# Designing an Antibody Against a Polymer-Forming Cytoskeletal Protein

The target is the polymer-forming cytoskeletal protein from Comamonas, possibly one domain of it: MSTFEIDFQEQNIRARVPAGSELTGSIAYSTGLLLEGKVSGNLQLNGSLVLLQSGHLDGMVEIHGDAYVLGQMSVEKALIHGVLHIGTGAAVSGFVQARDFQLHAGADVSASLNRLT

The starting binder is an antibody Fv, numbered sequentially along each chain: VH: QVQLQQSGSELVRPGASVKLSCKASGYDFEDRNIHWVKQRPGQGLEWIGTIYPWPDLAYYDEKFKNKATLTVDTSSSTAFMQLSSLTSEDSAVYFCTRRYRRGRVRIRFGYWGQGTLVTVSA VL: QAVVTQESALTTSPGETVTLTCRSSTGAVADSHGANWVQEKPDHFFTGLIGDTSNRLPGVPARFSGSLIGHKAALTITGAQTEDESVYFCALRYDGVWVFGGGTKLTVL

Predicted starting complex, target first:
């Protein structure tokens, strides 16, 4: 069973990049982000990330919250100040730092996962 | 005043589908998820699932994944539950219920609709 | 599948303190289970009482309190009143899925 419920109200998620959208460059949100499309470059969130199955995230990432990854995350470096959740069918690669990790069965993790000290 | 007004009773045949509604008022509809709960006569409660009006995503108990479909219409502030392939086991009263949240005070089943009776008669 | 168990029935008298319990088949009930308590009055009239173990819904009388006692969630009614005669359900959360108990029928005589 893959009941990966995300409580959008508790995770401070107020912004959305819909499927079919592609953003490139240095991107910052003062809240969390629901990512269904593609973001490439530098991403900074003052909240949690939800990367759905259709979503793609490449580059440098800093998240002041938790991250829920169900899509594809290919980073040079990601810094997640909370917990990184990697769901079934997700693909995560690159260098990732987080406070803690929760990996679900069927996640495709080729990343270096490093707990913050 | 938060109110959840549910649609009227349904009498349906086995194998049919039914769509129940839950019209919300007294708050910003997108700010709170809505749960659906089943009560069979003389039985306890079963949680069916919940829907977040924004971003229009639903989560289900495994038992109901192939039975119930949760949707919303934000323009009318209404949540819906469709029940498919009805059998006598689906005869029940169905409730919508909304969380209360203010600051740190959180009650996940705070406000309840009046319920909709569904009767599946052979 | 987790099972949530409540007393099937309890009887009390006006002015008495009564405690209803909510047990999990998976082990001790913790704050992470987010225990909720709901009251059902006749004709399917449901109202929330308690969430996240101990948070009271505004408008719920102060005689209702929630806690964790002896590995269970508990609803305590301090100074029960005749209008408290109802069925009380608890609910516990397991990885995003909610499971209700069978309900406790409280009689106040």
């Amino acid at each position: 069973m893959s009941t990966f419920e995300i409580d959008f109200q508790e995770q401070n998620i107020r912004a959305r990049v819909p499927a079919g959208s592609e953003l490139t460059g240095s991107i910052a949100y003062s809240t969390g982000l629901l990512l269904e499309g593609k973001v490439s470059g530098n991403l900074q969130l003052n909240g949690s990330l939800v990367l759905l199955q259709s979503g793609h995230l490449d580059g440098m990432v800093e998240i002041h919250g938790d991250a829920y990854v169900l899509g594809q995350m290919s980073v040079e470096k990601a810094l997640i100040h909370g917990v990184l959740h990697i769901g079934t069918g997700a693909a995560v690669s690159g260098f990732v730092q987080a406070r803690d990790f929760q990996l679900h069965a069927g996640a495709d993790v080729s990343a270096s996962l490093n707990r913050l000290t | 005043q938060v109110q959840l007004q549910q649609s009227g009773s349904e009498l349906v045949r086995p194998g049919a589908s039914v769509k129940l509604s839950c019209k919300a008022s007294g708050y910003d509809f997108e700010d709170r998820n809505i749960h659906w709960v089943k009560q069979r006569p003389g039985q306890g409660l079963e949680w069916i699932g919940t829907i977040y009006p924004w971003p229009d995503l639903a989560y289900y108990d495994e038992k109901f994944k192939n039975k119930a479909t949760l949707t919303v219409d934000t323009s009318s502030s209404t949540a819906f539950m469709q029940l498919s392939s009805l059998t006598s086991e689906d005869s029940a009263v169905y409730f919508c219920t909304r969380r209360y949240r203010r600051g740190r005070v959180r009650i996940r089943f705070g406000y309840w609709g009046q319920g909709t009776l569904v009767t599946v008669s052979a | 599948q987790a099972v949530v168990t409540q007393e099937s029935a309890l009887t009390t008298s006006p002015g008495e303190t009564v405690t209803l319990t909510c047990r999990s088949s998976t082990g001790a009930v913790a704050d992470s289970h987010g225990a909720n308590w709901v009251q059902e009055k006749p004709d399917h009239f449901f109202t929330g009482l308690i969430g996240d173990t101990s948070n009271r819904l505004p408008g719920v009388p102060a005689r209702f309190s929630g806690s964790l006692i002896g590995h269970k969630a508990a609803l305590t009614i301090t100074g029960a009143q005749t209008e408290d005669e109802s069925v009380y359900f608890c609910a516990l959360r397991y990885d995003g899925v909610w499971v209700f108990g069978g309900g406790t029928k409280l009689t106040v005589l």

The structures here are computed, and so is every verdict on whether a change strengthens, weakens or preserves binding; nothing was measured.

## 1. Heavy-chain Y52W

Is the binder predicted to be less effective at binding the target with heavy-chain Y52W?

Result: No, more effective, by prediction. The change joins the template. Y52 sits in CDR-H2, where it hydrogen-bonds with target E5 and lies against E5, D7, F8 and Q9. W52 keeps D7, F8 and Q9 but trades the E5 contacts for a side-chain hydrogen bond to the backbone of target I6. Nearby, heavy-chain R106 gains a salt bridge with D7, while R99 loses one with E10 and R108 loses one with D7. A plausible reason for the gain is that tryptophan's larger aromatic surface suits a site containing F8.

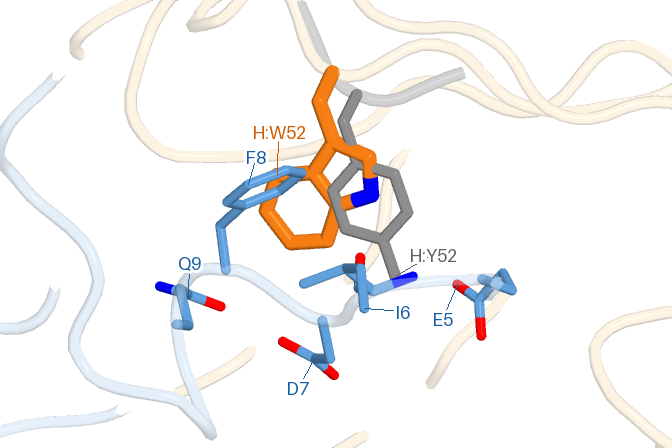
Close-up of heavy-chain Y52W, with the old side chain in gray, the new one in orange and target residues E5, I6, D7, F8 and Q9 in blue. Each close-up shows one of several predicted models, with close polar atoms joined by dashes; the discussion ignores those that don't recur across predictions.

## 2. Heavy-chain R106Y

Tag the heavy-chain R106Y candidate with one of these predictions: better, worse, tie.

Result: Better, as modelled, and the template now carries Y106. In CDR-H3, R106 forms salt bridges with target D7 and E10. Y106 gives those up and only grazes Q9 and E10. Other residues rearrange: heavy-chain R108 forms salt bridges with both D7 and E10, and Y59 reaches F8, although heavy-chain R101 loses its salt bridge with E10 and light-chain R93 loses its own with E5. CDR-H3 is rich in arginines, so removing one positive charge may ease repulsion among those that remain.

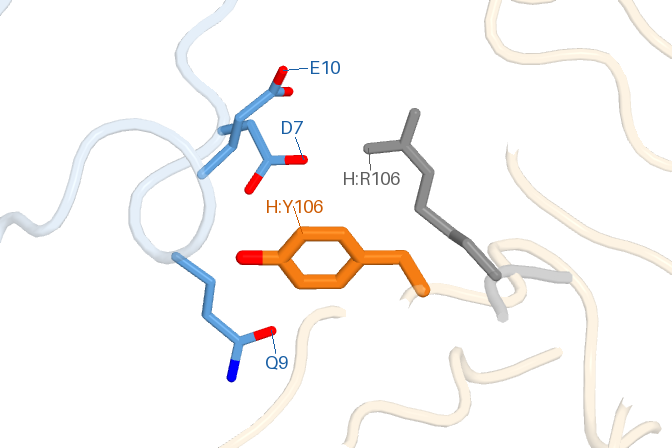
Close-up of heavy-chain R106Y with target residues D7, Q9 and E10.

## 3. Heavy-chain R99N

If the heavy-chain R99N candidate were made, would it be expected to lose grip on the target?

Result: Yes, its predicted grip loosens greatly. The template keeps R99. This CDR-H3 arginine holds target D7 through a salt bridge and Q9 through a hydrogen bond; N99 has no lasting contact with the target. The whole binder also shifts in the model. Heavy-chain D31 loses its backbone hydrogen bond to Q9, and Y59 leaves F4 and E5 for T3. New contacts from W52 to I6 and from P55 to R16 do not make up the difference. The likely reason is charge: asparagine is neutral and cannot form a salt bridge with D7.

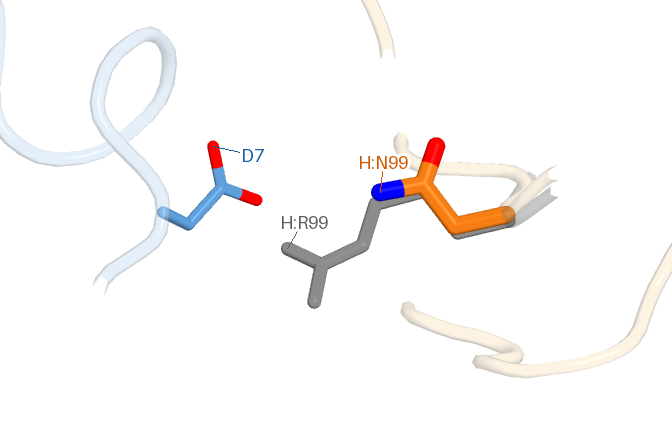
Close-up of heavy-chain R99N with target residue D7, the old binder laid onto the new pose.

## 4. Heavy-chain D31E + L57I + R101Y

For predicted binding to the target, is the heavy-chain D31E + L57I + R101Y candidate an upgrade or a downgrade?

Result: An upgrade, by prediction, and all three changes enter the template. In CDR-H1, D31 has a backbone hydrogen bond to target Q9, whereas E31 merely brushes that residue. In CDR-H2, I57 stays against F8 just as L57 does. In CDR-H3, R101 rests on Q9 with its positive charge close to that of target R14; Y101 still rests on Q9, without the charge. Elsewhere, heavy-chain Y59 regains a side-chain hydrogen bond to the backbone of I6, and Y106 settles more firmly against Q9 and E10. Relief of the repulsion between R101 and R14 may contribute, but the three changes arrive together, so none can claim the credit.

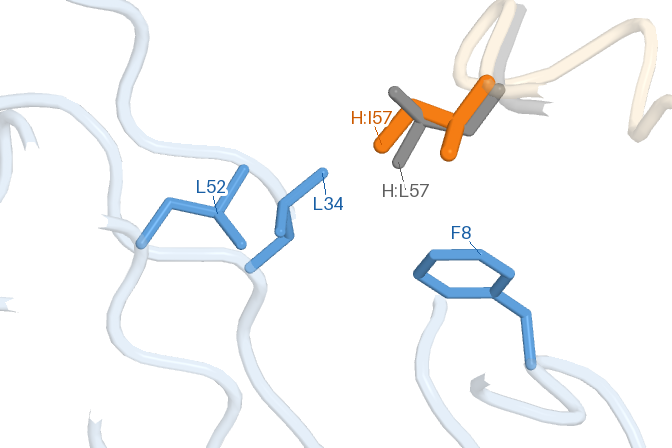
Close-up of heavy-chain L57I with target residues F8, L34 and L52.

## 5. Heavy-chain Y106K + light-chain S32G + light-chain L57V

I only have budget for candidates predicted to improve binding. Does heavy-chain Y106K + light-chain S32G + light-chain L57V qualify?

Result: It doesn't; predicted binding goes down, and the template is unchanged. Y106 lies against target Q9 and E10, while K106 makes only slight contact with E10. Light-chain positions 32, in CDR-L1, and 57, in CDR-L2, have no steady target contact before or after. Some contacts are gained: heavy-chain R32 with Q9, heavy-chain Y101 with E10, and a salt bridge from light-chain R93 to E5. The lost tyrosine surface may matter, but this combination cannot show which change is responsible.

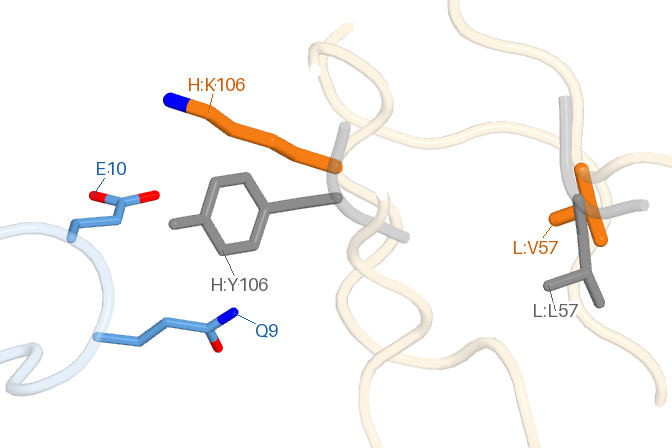
Close-up of heavy-chain Y106K and light-chain L57V with target residues Q9 and E10.

## 6. Heavy-chain Y106K + heavy-chain G110A + light-chain L57V

Is the binder predicted to be less effective at binding the target with heavy-chain Y106K + heavy-chain G110A + light-chain L57V?

Result: Yes, far less effective in the model. The template stands. K106 again has only a slight contact with target E10 where Y106 covers Q9 and E10. Neither G110, in CDR-H3, nor light-chain L57 has a steady target contact, and their replacements gain none. Heavy-chain Y101 reaches E10, but light-chain R93 loses its salt bridge with that same residue. That lost charge pairing may be part of the cause; the share due to each change remains unknown.

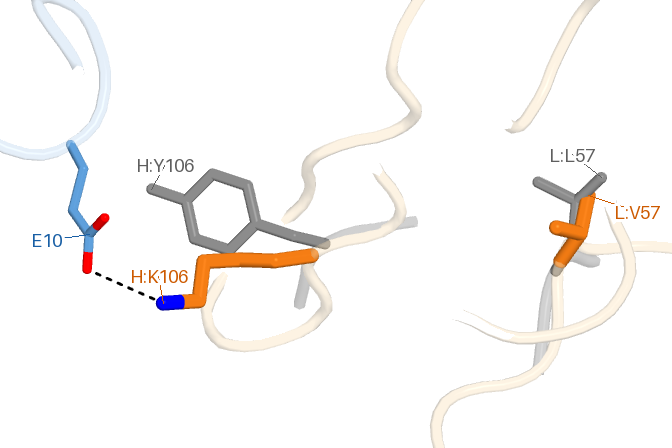
Close-up of heavy-chain Y106K and light-chain L57V with target residue E10, the old binder laid onto the new pose.

## 7. Heavy-chain Y106K

Tag the heavy-chain Y106K candidate with one of these predictions: better, worse, tie.

Result: Worse, by prediction, so Y106 stays in the template. Here K106 does form a salt bridge with target E10, but it gives up tyrosine's contacts with Q9 and E10. Tested alone, the change is unfavorable, so it probably contributes to the two preceding losses. Lysine also returns a positive charge to an arginine-rich loop, which may cost more than the new salt bridge repays.

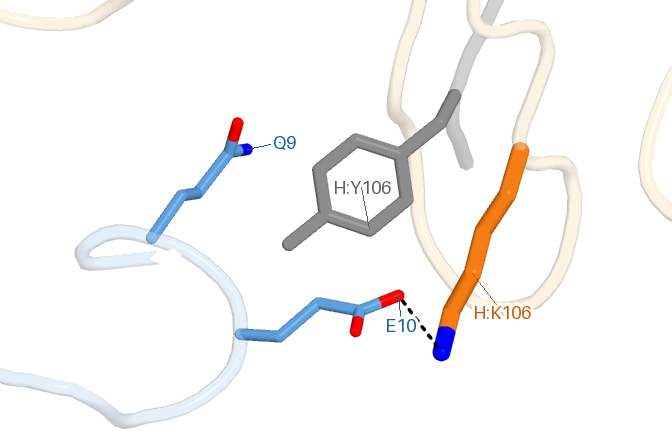
Close-up of heavy-chain Y106K with target residues Q9 and E10.

## 8. Heavy-chain R32P + heavy-chain Y59W + light-chain D95N

If the heavy-chain R32P + heavy-chain Y59W + light-chain D95N candidate were made, would it be expected to lose grip on the target?

Result: Yes, its predicted grip loosens, and the template is kept. In CDR-H1, R32 has a faint contact with target Q9 that P32 lacks. In CDR-H2, Y59 touches E5, I6 and F8 and hydrogen-bonds to the backbone of I6; W59 spreads over S2, F4, E5, I6 and F8 without that bond. In CDR-L3, N95 gains contact with F4 and H104. Heavy-chain W52 also loses its hydrogen bond to the backbone of I6. These lost polar contacts may outweigh the added surface, though the blame cannot be divided among the three changes.

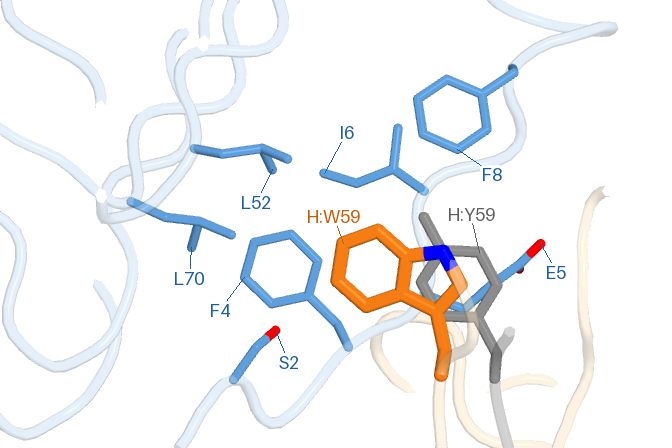
Close-up of heavy-chain Y59W with target residues S2, F4, E5, I6, F8, L52 and L70.

## 9. Heavy-chain P55Q

For predicted binding to the target, is the heavy-chain P55Q candidate an upgrade or a downgrade?

Result: A downgrade, and a large one by prediction. The template retains P55. This CDR-H2 proline nestles against target F8 and L34, and its backbone hydrogen-bonds to R16. With Q55 the model cannot place the binder reliably, so no new contacts can be read. Glutamine is bulkier than proline and may not fit in the same space.

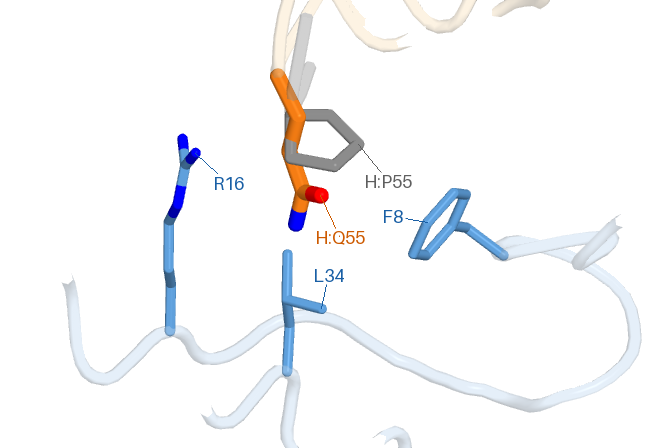
Close-up of heavy-chain P55Q with target residues F8, R16 and L34, the variant laid onto the earlier design's pose.

## 10. Light-chain A30T

I only have budget for candidates predicted to improve binding. Does light-chain A30T qualify?

Result: It doesn't; predicted binding is about flat, and the template keeps A30. This CDR-L1 position has no steady target contact with either residue. That distance probably explains why a small polar side chain makes little difference.

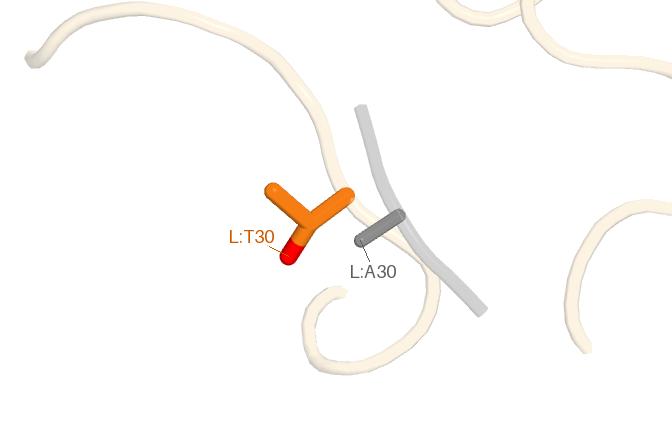
Close-up of light-chain A30T, with no target residue close enough to be drawn.

## 11. Heavy-chain R32G

Is the binder predicted to be less effective at binding the target with heavy-chain R32G?

Result: Yes, far less effective by prediction, so R32 remains in the template. R32 only skims target Q9, and G32 has no steady contact. Around it, heavy-chain R99 moves against Q9 and Y106 turns to D7, hydrogen-bonding and resting there, while Y106 leaves Q9 and Y59 leaves F8. These shifts do not clearly account for so large a drop. Loss of arginine's long, charged side chain may be involved.

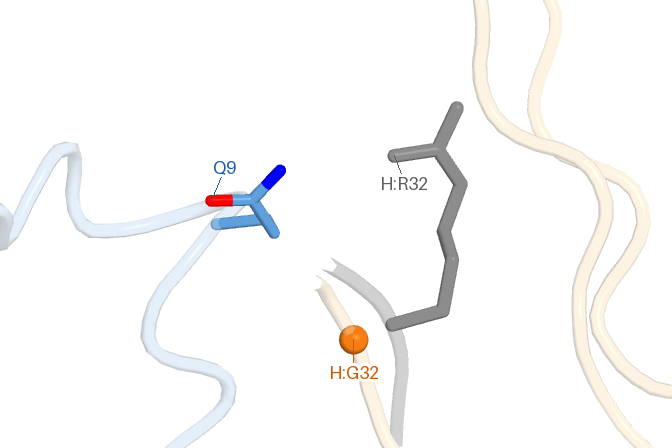
Close-up of heavy-chain R32G with target residue Q9.

## 12. Light-chain L57V

Tag the light-chain L57V candidate with one of these predictions: better, worse, tie.

Result: Worse, as modelled, and the template keeps L57. This CDR-L2 residue has no steady target contact before or after, so the contacts offer no explanation. Because the change is unfavorable alone, it may also contribute to the losses of the two earlier combinations that contain it.

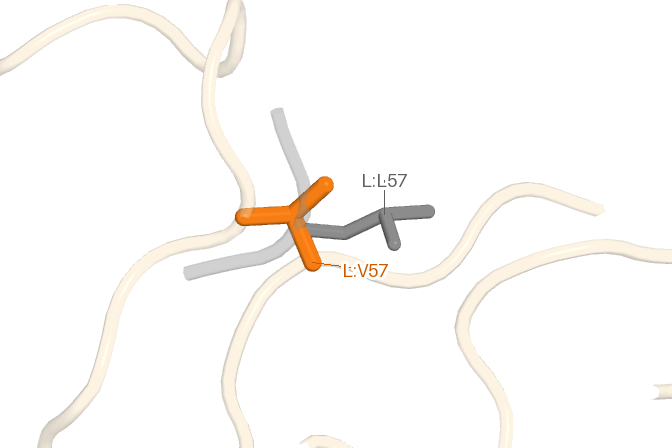
Close-up of light-chain L57V, with no target residue close enough to be drawn.

## 13. Heavy-chain P55F

If the heavy-chain P55F candidate were made, would it be expected to lose grip on the target?

Result: Yes, its predicted grip loosens greatly, and P55 stays in the template. The contacts at stake are again target F8 and L34, plus the backbone hydrogen bond to R16. The model finds no dependable placement with F55. Phenylalanine is hydrophobic, so polarity alone cannot explain why both replacements fail here; their greater size is a likelier common cause.

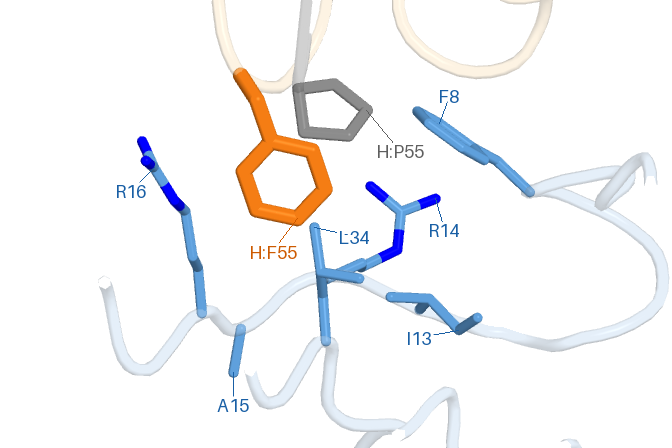
Close-up of heavy-chain P55F with target residues F8, I13, R14, A15, R16 and L34.

## 14. Heavy-chain W52K + W54I + R99Q

For predicted binding to the target, is the heavy-chain W52K + W54I + R99Q candidate an upgrade or a downgrade?

Result: A downgrade, and a large one in the model. The template is unchanged. W52 covers target D7, F8 and Q9 and hydrogen-bonds to the backbone of I6; W54 lies along I13, R14, A15 and R16; R99 pairs with D7 and hydrogen-bonds with Q9. With all three replaced, the binder's placement is too uncertain to interpret. The candidate sheds two large aromatic side chains and one charge, which is a likely reason, but the individual costs cannot be separated.

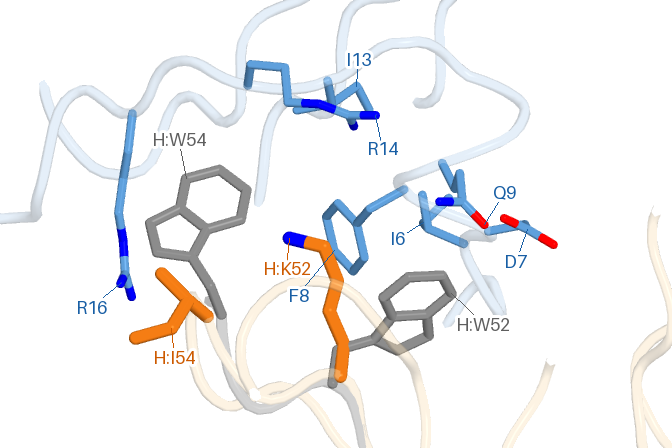
Close-up of heavy-chain W52K and W54I with target residues I6, D7, F8, Q9, I13, R14 and R16, the variant laid onto the earlier design's pose.

## 15. Light-chain G96K

I only have budget for candidates predicted to improve binding. Does light-chain G96K qualify?

Result: It doesn't; predicted binding goes down, and G96 stays. In CDR-L3, G96 just meets target E5, whereas the side chain of K96 hydrogen-bonds to the backbone of T3. The added bond does not bring a predicted gain, perhaps because lysine's bulk fits poorly where glycine sits.

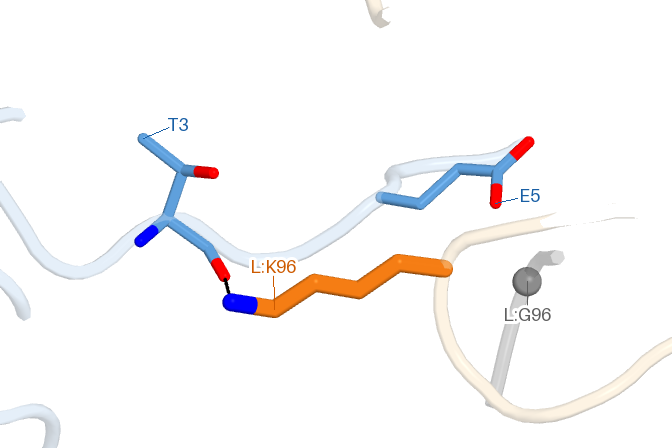
Close-up of light-chain G96K with target residues T3 and E5.

## The best design

The best design is the template formed at the fourth candidate, carrying heavy-chain D31E, Y52W, L57I, R101Y and R106Y. It is predicted to bind far better than the starting binder, with moderate confidence in its modelled interface: VH: QVQLQQSGSELVRPGASVKLSCKASGYDFEERNIHWVKQRPGQGLEWIGTIWPWPDIAYYDEKFKNKATLTVDTSSSTAFMQLSSLTSEDSAVYFCTRRYYRGRVYIRFGYWGQGTLVTVSA VL: QAVVTQESALTTSPGETVTLTCRSSTGAVADSHGANWVQEKPDHFFTGLIGDTSNRLPGVPARFSGSLIGHKAALTITGAQTEDESVYFCALRYDGVWVFGGGTKLTVL

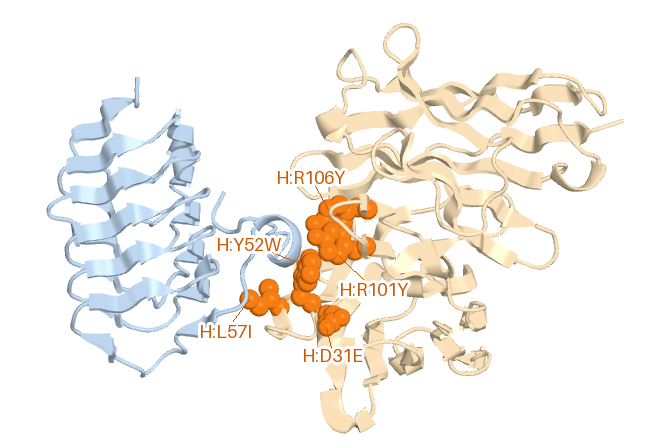
The whole final complex, with the target in pale blue, the binder in pale orange and the side chains that differ from the start as orange spheres.

## What this target wants from a binder

The predictions favor a heavy-chain-led interface that combines aromatic surface with a few well-placed positive charges.

In CDR-H2, position 52 favors tryptophan over tyrosine, set against target D7, F8 and Q9. W54 covers I13 to R16, but its value is untested alone. Position 55 favors proline beside F8 and L34: glutamine and phenylalanine are each predicted to be far worse. Y59 offers both contact surface and a hydrogen bond to I6; tryptophan there appears only in a losing combination, so that preference is tentative.

In CDR-H3, position 99 favors arginine, which pairs with D7. Asparagine alone is far worse, and glutamine appears only in a losing trio. Position 106 favors tyrosine over both arginine and lysine, so more positive charge is not automatically better, even near E10. R108, paired with D7 and E10, and light-chain R93, paired with E10, look useful but are untested. The gains from E31, I57 and Y101 on the heavy chain come as a set and cannot be divided.

Positions with little or no target contact still deserve care. The predictions favor keeping heavy-chain R32, light-chain L57 and light-chain G96, while light-chain A30 tolerates threonine. What to avoid, then, is replacing P55 with something bulkier, removing the charge of R99, or adding a positive charge at position 106.